# A nanobody against a plasmid stabilization system protein

The starting design is a nanobody (VHH) that sits across a mostly helical face of its target, a bacterial plasmid stabilization system protein, and reaches onto a neighboring strand.

Target sequence: MERVSYHRLARRELNEAAQYYESESPCLGAAFLDEVEHCTQAIANFPEAAPLITETIRRRLLLRFPYALLYTIKSDRVRVLAVMNLKRRPMYWVGRE

Starting nanobody: QLQLVESGGGLVQAGGSLRLSCTASGFTISMGWFRQGPGKEREFVASISRVGGTAYYADSVKGRFTISRDNAKNTLYLQMNSLKSEDTAVYYCATANLLLESPTDPNEFPYWGKGTRVTVSS

The two are predicted to dock like this:
Amino acid sequence: MERVSYHRLARRELNEAAQYYESESPCLGAAFLDEVEHCTQAIANFPEAAPLITETIRRRLLLRFPYALLYTIKSDRVRVLAVMNLKRRPMYWVGRE
Amino acid sequence: QLQLVESGGGLVQAGGSLRLSCTASGFTISMGWFRQGPGKEREFVASISRVGGTAYYADSVKGRFTISRDNAKNTLYLQMNSLKSEDTAVYYCATANLLLESPTDPNEFPYWGKGTRVTVSS
Repeated sequence: MERVSYHRLARRELNEAAQYYESESPCLGAAFLDEVEHCTQAIANFPEAAPLITETIRRRLLLRFPYALLYTIKSDRVRVLAVMNLKRRPMYWVGRE
Repeated sequence: QLQLVESGGGLVQAGGSLRLSCTASGFTISMGWFRQGPGKEREFVASISRVGGTAYYADSVKGRFTISRDNAKNTLYLQMNSLKSEDTAVYYCATANLLLESPTDPNEFPYWGKGTRVTVSS
């Protein structure tokens, strides 16, 4: 199982999404975070399973929320570059490492 | 508002063990334990986040203390083993509704409990 780290802007996106969902309904932010954690664990266990969307960046979709985790595989860890809202314009995360 | 209630403090002999609990009344992302000994400033002990599962420990407690959380119960735990007299302090639970960049900095945590006292006798 690989170590996982979050880019500063991915942390911001995660925090904003969790706060948004919790403000919409009690426990909804918690449900979002539970699914993000499950996806993070799946990425750590099987980092090459999700498809590449660039030469180095992979995308794993959440099941119940319109979000994806964008990540790269580093020598000693998986690095989550974005917690991407699928309704946003693509490629805003280009340049993150 | 968010309430944090610590429990599990008490008097224990050196070499002994205690388990602290902290129950949050609502949604939390980053949680941690800090302590303040007699005449000392508040210092970091351990922290853990809801996502990523990363636990952080002060060097003085590594290998002796274990932080964990039960998200279904909104409860944070600190298992303290091999206690030393230097561990005597009021232990505070702290939380933030953010995945923190600096989860060892007390200034990053807006919500705090009232603390539970741990006394380690020699």

All structures and binding effects here are computed, not measured. Numbering runs sequentially along each chain, with no antibody scheme.

Binder F27 lies against target E22, G29, A30 and L33. Binder I29, R50 and V51 also gather around target L33, with R50 forming a salt bridge to target D34. A second binder segment, from N97 to E101, follows the target helix that carries R11, L14, N15 and Q19. Each candidate is made from, and compared with, the best design so far, called the parent.

## Along the target helix from R11 to Q19

Q: Binder L99 rests on target R11 and L14 and makes a backbone hydrogen bond to target N15. What does L99W do?

A: It gives a better predicted binder, which becomes the parent. Tryptophan keeps those contacts and adds target Y6, probably because its broad ring spans more surface than leucine can. Elsewhere, binder F27 gains target A18, while binder E101 loses its packing and salt bridge with target R11.

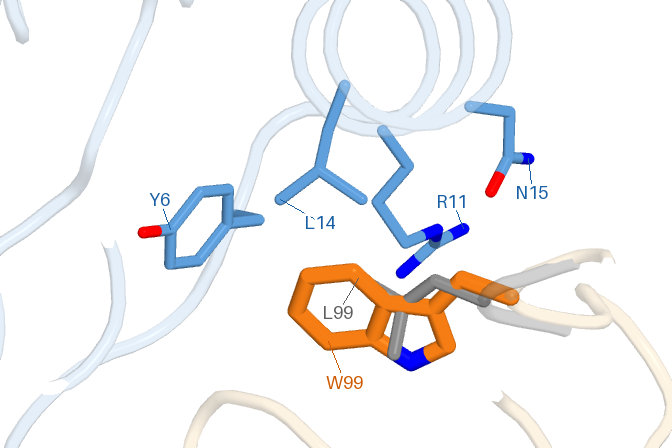
L99W beside target Y6, R11, L14 and N15, with the old side chain gray, the new one orange and target residues blue. The close-ups each come from a single predicted structure, whose polar contacts are dashed; the text follows the consensus of the predictions, so the two can differ.

Q: Binder A96 has no steady target contact, N97 hydrogen-bonds to target Q19, and L98 touches target N15. How do A96S, N97T and L98W fare together?

A: Predicted binding is about the same, so the parent stays. T97 keeps only the backbone bond to target Q19, W98 covers target N15 and Q19, and binder L100 gains a backbone hydrogen bond to target R11. Gains and losses may cancel, or each may matter little.

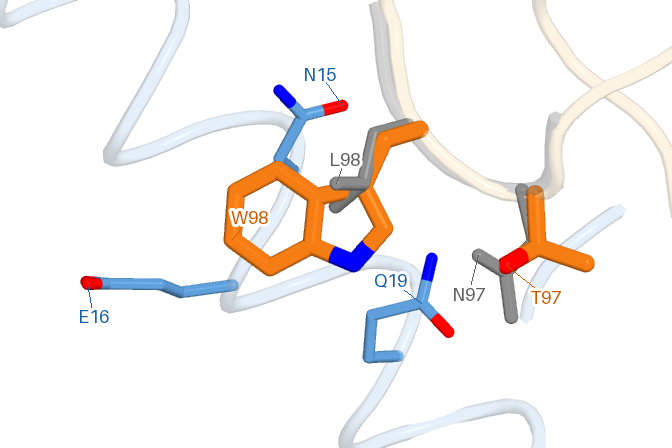
L98W and N97T near target N15, E16 and Q19.

Q: Binder N97 holds target Q19 through both backbone and side-chain hydrogen bonds. What follows from N97K alone?

A: This candidate is a better predicted binder, and K97 is carried forward. Only the backbone bond remains, so the contacts do not explain the gain. A positive charge might suit nearby acidic groups on the target, but no salt bridge appears.

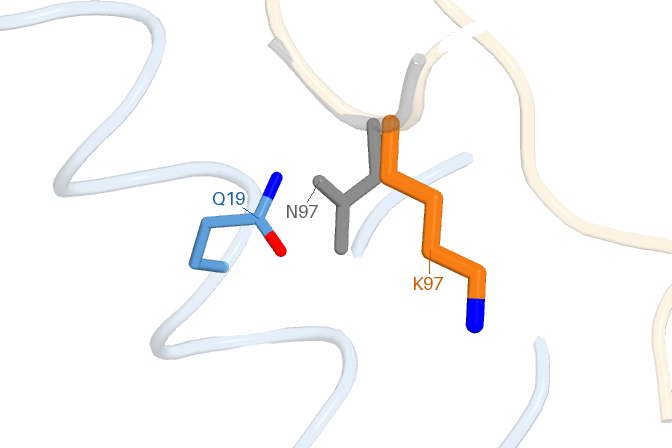
N97K beside target Q19.

## Around target Y6, L33 and D34

Q: Binder R50 meets target L33 and D34, T54 hydrogen-bonds to target E2, and W99 lies on target Y6, R11 and L14. What happens with R50W, T54S and W99F?

A: The result is a far poorer predicted binder and is set aside. It cannot be placed reliably on the target, so its contacts are unknown. Removing the charge that paired with target D34 is a plausible cause, though any of the mutations could contribute.

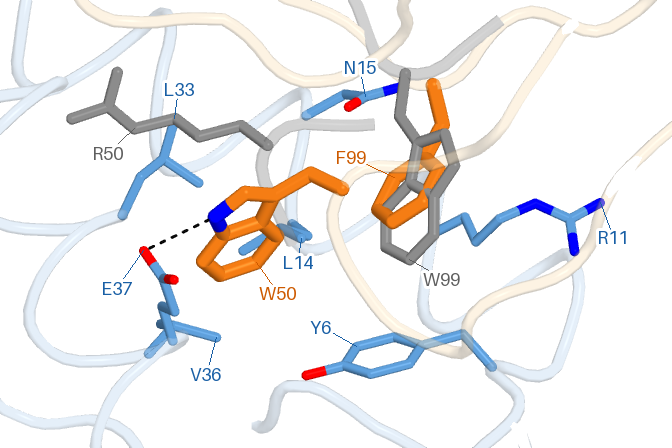
W99F and R50W with target Y6, R11, L14, N15, L33, V36 and E37.

Q: Binder R50 leans on target L33 and forms a salt bridge with target D34. What is the effect of R50N by itself?

A: It makes a far poorer predicted binder, and R50 stays. N50 only grazes target E37, and a new salt bridge from binder R69 to that glutamate does not compensate. Short, neutral asparagine seems to lack the reach and charge that let arginine cover a leucine while pairing with an aspartate.

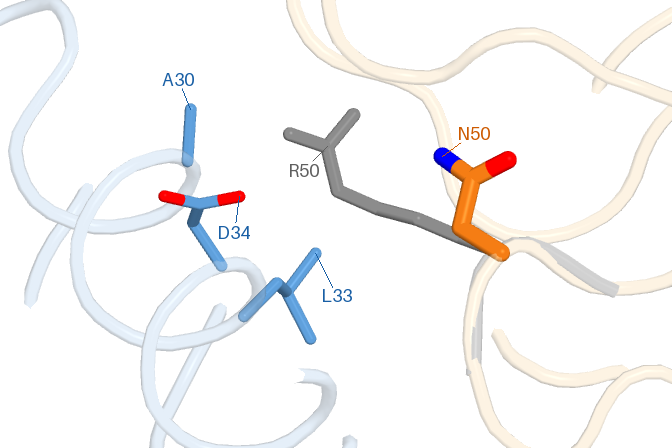
R50N near target A30, L33 and D34.

Q: Binder V51 nestles among target Y6, L14 and L33, W99 covers target Y6, R11 and L14, and E101 touches target R8. How does a candidate with V51F, W99I and E101Q compare?

A: It is a far poorer predicted binder than the parent, which is retained. No trustworthy arrangement of the complex emerges. Phenylalanine may crowd the valine's space while isoleucine underfills the tryptophan's, but the effects cannot be separated.

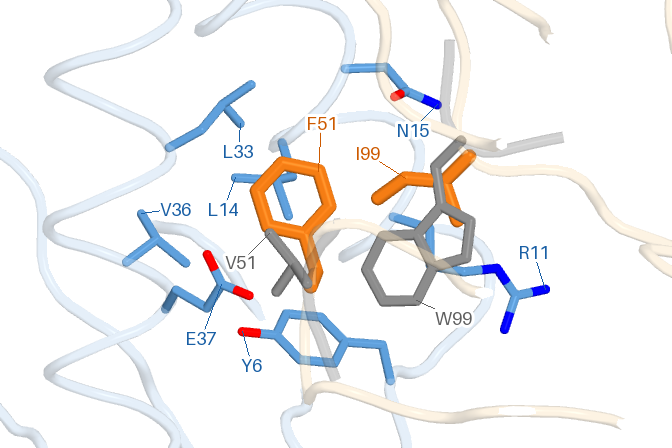
V51F and W99I with target Y6, R11, L14, N15, L33, V36 and E37.

Q: Binder G52 makes a backbone hydrogen bond to target E37. What comes of adding a side chain with G52V?

A: Predicted binding is essentially unchanged, and the parent keeps glycine. V52 rests against target Y6 but gives up the hydrogen bond, which suggests an even trade in this setting.

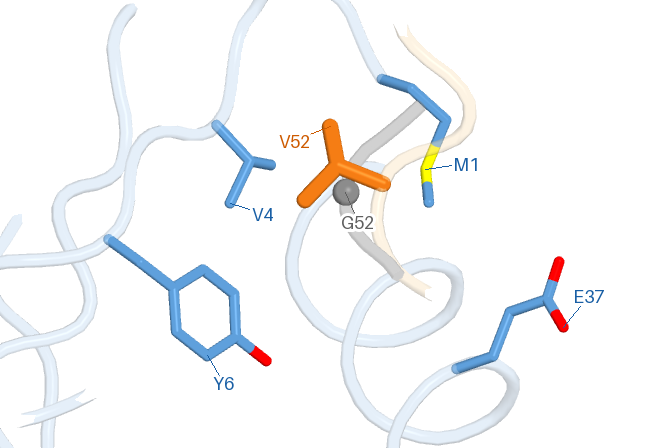
G52V near target M1, V4, Y6 and E37.

Q: Binder R50 contacts target L33 and D34, while binder G52 and K97 make backbone bonds to target E37 and Q19, respectively. What do R50Q, G52I and K97E do?

A: Together they yield a far poorer predicted binder, and none is kept. Q50 still touches target L33 but has no salt bridge, I52 trades its backbone bond for target Y6, and E97 keeps its own. Binder T54 also loses its hydrogen bond to target E2. The shift toward negative charge probably suits this acidic surface badly, although no single mutation can be blamed.

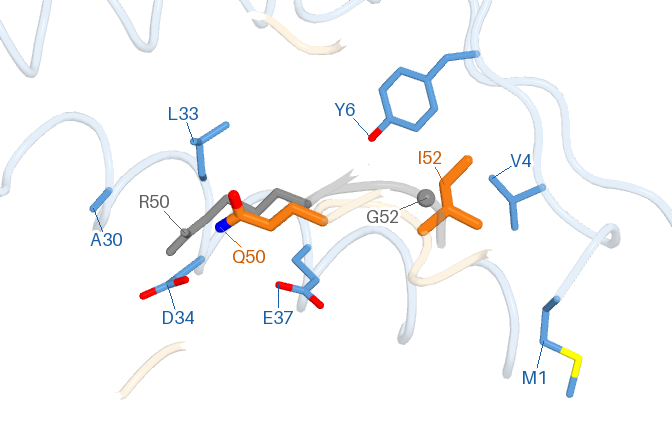
R50Q and G52I with target residues including Y6, L33, D34 and E37.

Q: Binder I29 touches target L33, V51 touches target Y6, L14 and L33, and E101 touches target R8. Where do I29V, V51L and E101D leave the design?

A: They leave it a poorer predicted binder, so the parent stands. V29 only brushes target L33, and L51 exchanges target Y6 for V36 and E37. D101 adds a salt bridge to target R11, but binder G52 loses its bond to target E37. Even conservative swaps appear able to disturb the fit here.

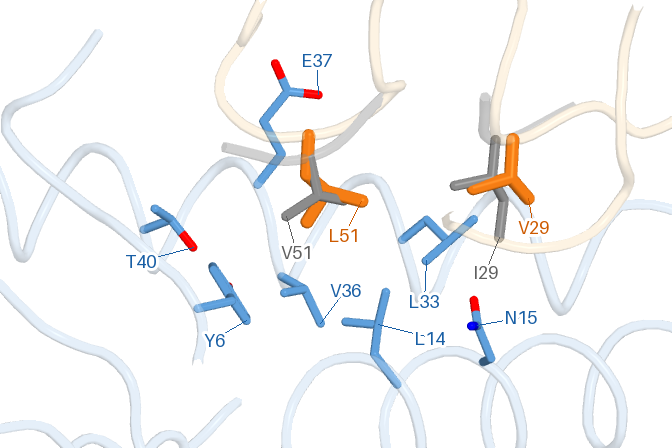
V51L and I29V with target residues including Y6, L14, L33, V36 and E37.

## Between the target strand and E37

Q: Binder S30 and A55 make no lasting target contact, and G52 has its backbone bond to target E37. What results from S30T, G52V and A55P?

A: The combination is a better predicted binder and becomes the parent. V52 meets target Y6, while T30 and P55 still have no steady contact. Binder R50 adds a salt bridge to target E37, and binder L100 a backbone bond to target R11. Since G52V alone made little difference, T30, P55 or both may shape the loops so that valine pays off.

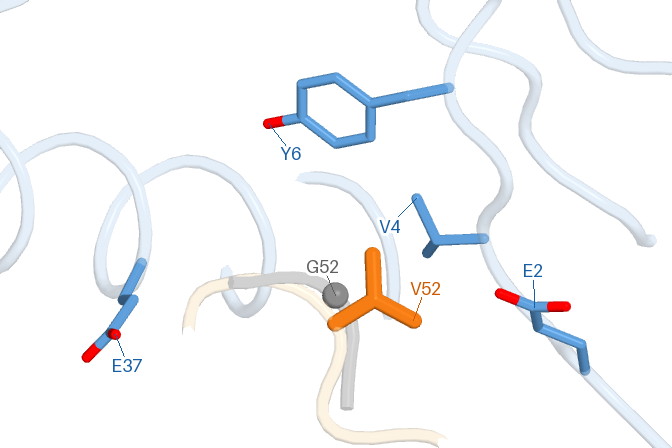
G52V beside target E2, V4, Y6 and E37.

Q: Binder V51 now contacts target Y6, L14 and E37, V52 rests on target Y6, and T54 hydrogen-bonds to target E2. How do V51I, V52D and T54S fare?

A: A far poorer predicted binder results, and the parent is unchanged. I51 swaps target E37 for L33, D52 leaves target Y6 and scarcely reaches V4, and S54 lets go of target E2. Binder R50 gains a bond to the backbone of target A30, while binder L100 loses its bond to target R11. Aspartate near target E37 may be repelled, though the other mutations could share the cost.

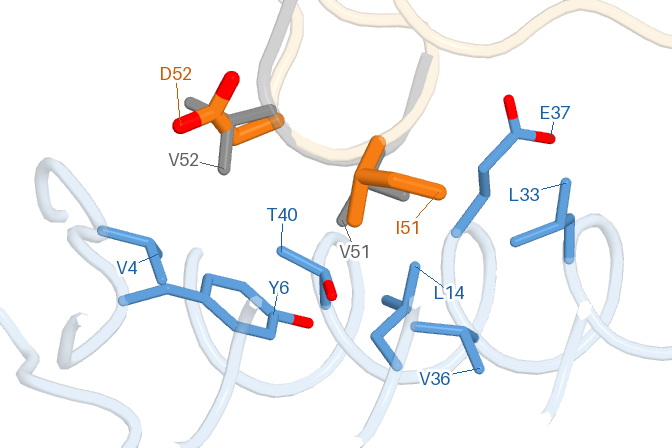
V51I and V52D with target residues including V4, Y6, L14, L33 and E37.

Q: Binder I29 sits against target L33, close to the acidic target residues D34 and E37. What does I29R do?

A: It produces a far poorer predicted binder, so I29 stays. R29 still touches target L33, forms salt bridges with target D34 and E37, and bonds to the backbone of target A30. However, the nanobody shifts, and binder F27 comes away from target E22, G29 and L33. The new polar contacts apparently cannot repay that lost packing.

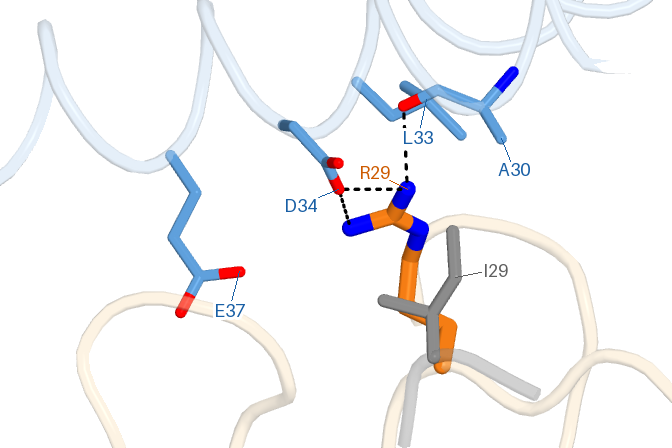
I29R with target A30, L33, D34 and E37, the old binder laid onto the new pose.

## The target Y6 patch and the interface rim

Q: Binder W99 spans target Y6, R11 and L14, with a backbone bond to target N15. What does W99L do in this parent?

A: The leucine version is a poorer predicted binder and is dropped. L99 keeps target R11 and N15 but misses Y6 and L14. Binder L100 loses its bond to target R11, although binder V51 gains target V36. This supports the inference that the large ring is useful for its reach.

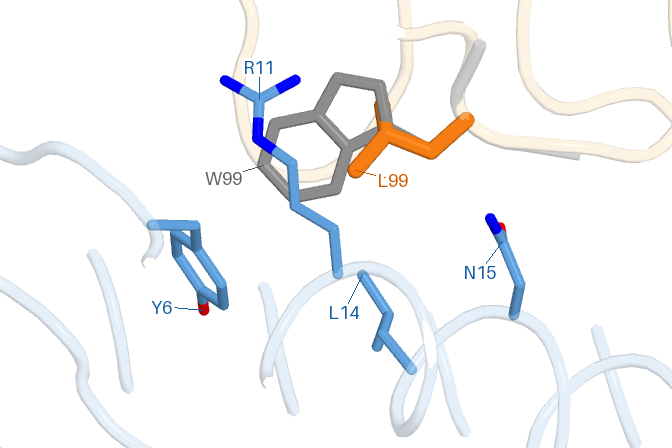
W99L beside target Y6, R11, L14 and N15.

Q: Binder T28 has no steady contact with the target. What is the effect of T28I?

A: The candidate is a poorer predicted binder, and T28 is retained. I28 makes no steady contact either, so the interface offers no direct explanation. An effect on the loop carrying binder F27 and I29 is possible.

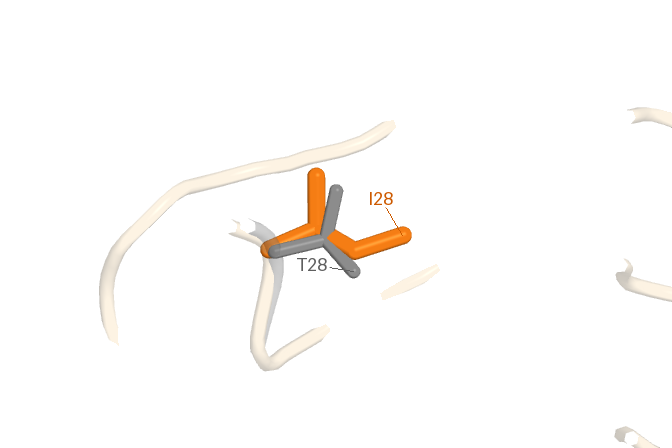
T28I, with no target residue close enough to draw.

Q: Binder T30 has no regular target partner, T54 bonds to target E2, and W99 covers target Y6, R11 and L14. What about T30S, T54S and W99L?

A: This set gives a far poorer predicted binder and is not kept. S30 remains without a partner, S54 merely skims target M1 and E2, and L99 again misses target Y6 and L14. Binder L98 loses target Q19 and binder E101 loses target R8, though binder V51 gains target L33 and V36. W99L alone cost less, so one or both serines probably add to the loss.

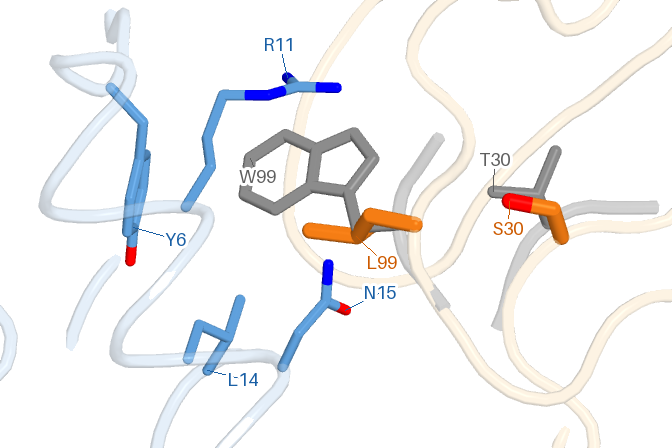
W99L and T30S with target Y6, R11, L14 and N15.

Q: Binder V52 rests on target Y6. What happens with V52G, now that binder T30 and P55 are present?

A: Glycine makes a far poorer predicted binder, and V52 stays. The backbone bond from position 52 to target E37 returns, but binder R50 loses its salt bridge to that residue, and binder V51 trades target Y6 for L33. Valine seems to hold its neighbors in place. The same exchange made little difference earlier, so its value appears to depend on the surrounding loops.

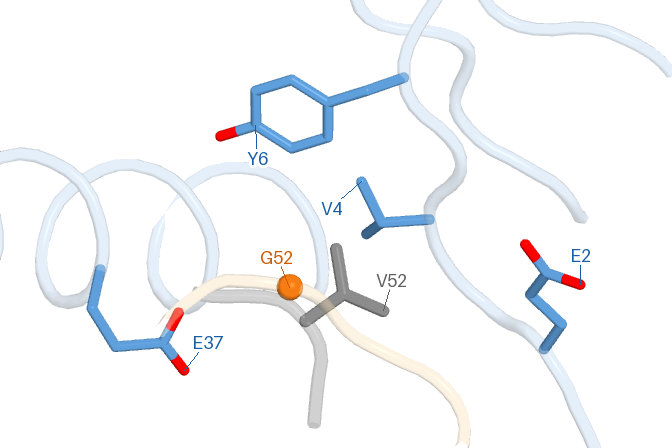
V52G near target E2, V4, Y6 and E37.

## The whole interface

The best design carries S30T, G52V, A55P, N97K and L99W. It is a far better predicted binder than the start, and its interface is modelled with confidence.

Final nanobody: QLQLVESGGGLVQAGGSLRLSCTASGFTITMGWFRQGPGKEREFVASISRVVGTPYYADSVKGRFTISRDNAKNTLYLQMNSLKSEDTAVYYCATAKLWLESPTDPNEFPYWGKGTRVTVSS

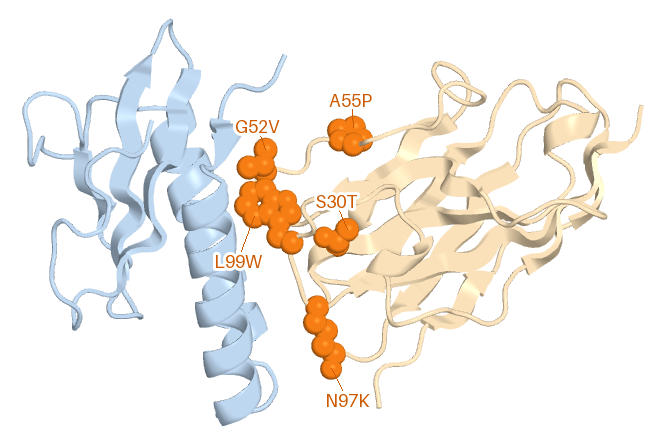
The final complex, with the target pale blue, the binder pale orange and side chains that differ from the start as orange spheres.

The predictions favor a binder that covers the target's nonpolar patch at Y6, L14 and L33 while pairing with its acidic edge. On the binder, that means tryptophan at 99, compact valines at 51 and 52, F27 and I29 against target L33, and arginine at 50 to reach target D34 and E37. Binder V52 helps in the company of T30 and P55. Lysine is preferred to asparagine at binder position 97, and threonine to isoleucine at 28, for reasons the contacts leave open. Binder T54 may help through target E2, though it is never changed alone.

The predictions disfavor removing binder R50, shrinking binder W99 or V52, and placing arginine at 29, where added salt bridges come with a displaced F27. Extra bulk at binder position 51 and negative charge at 52 also look risky, on the evidence of combined mutations only.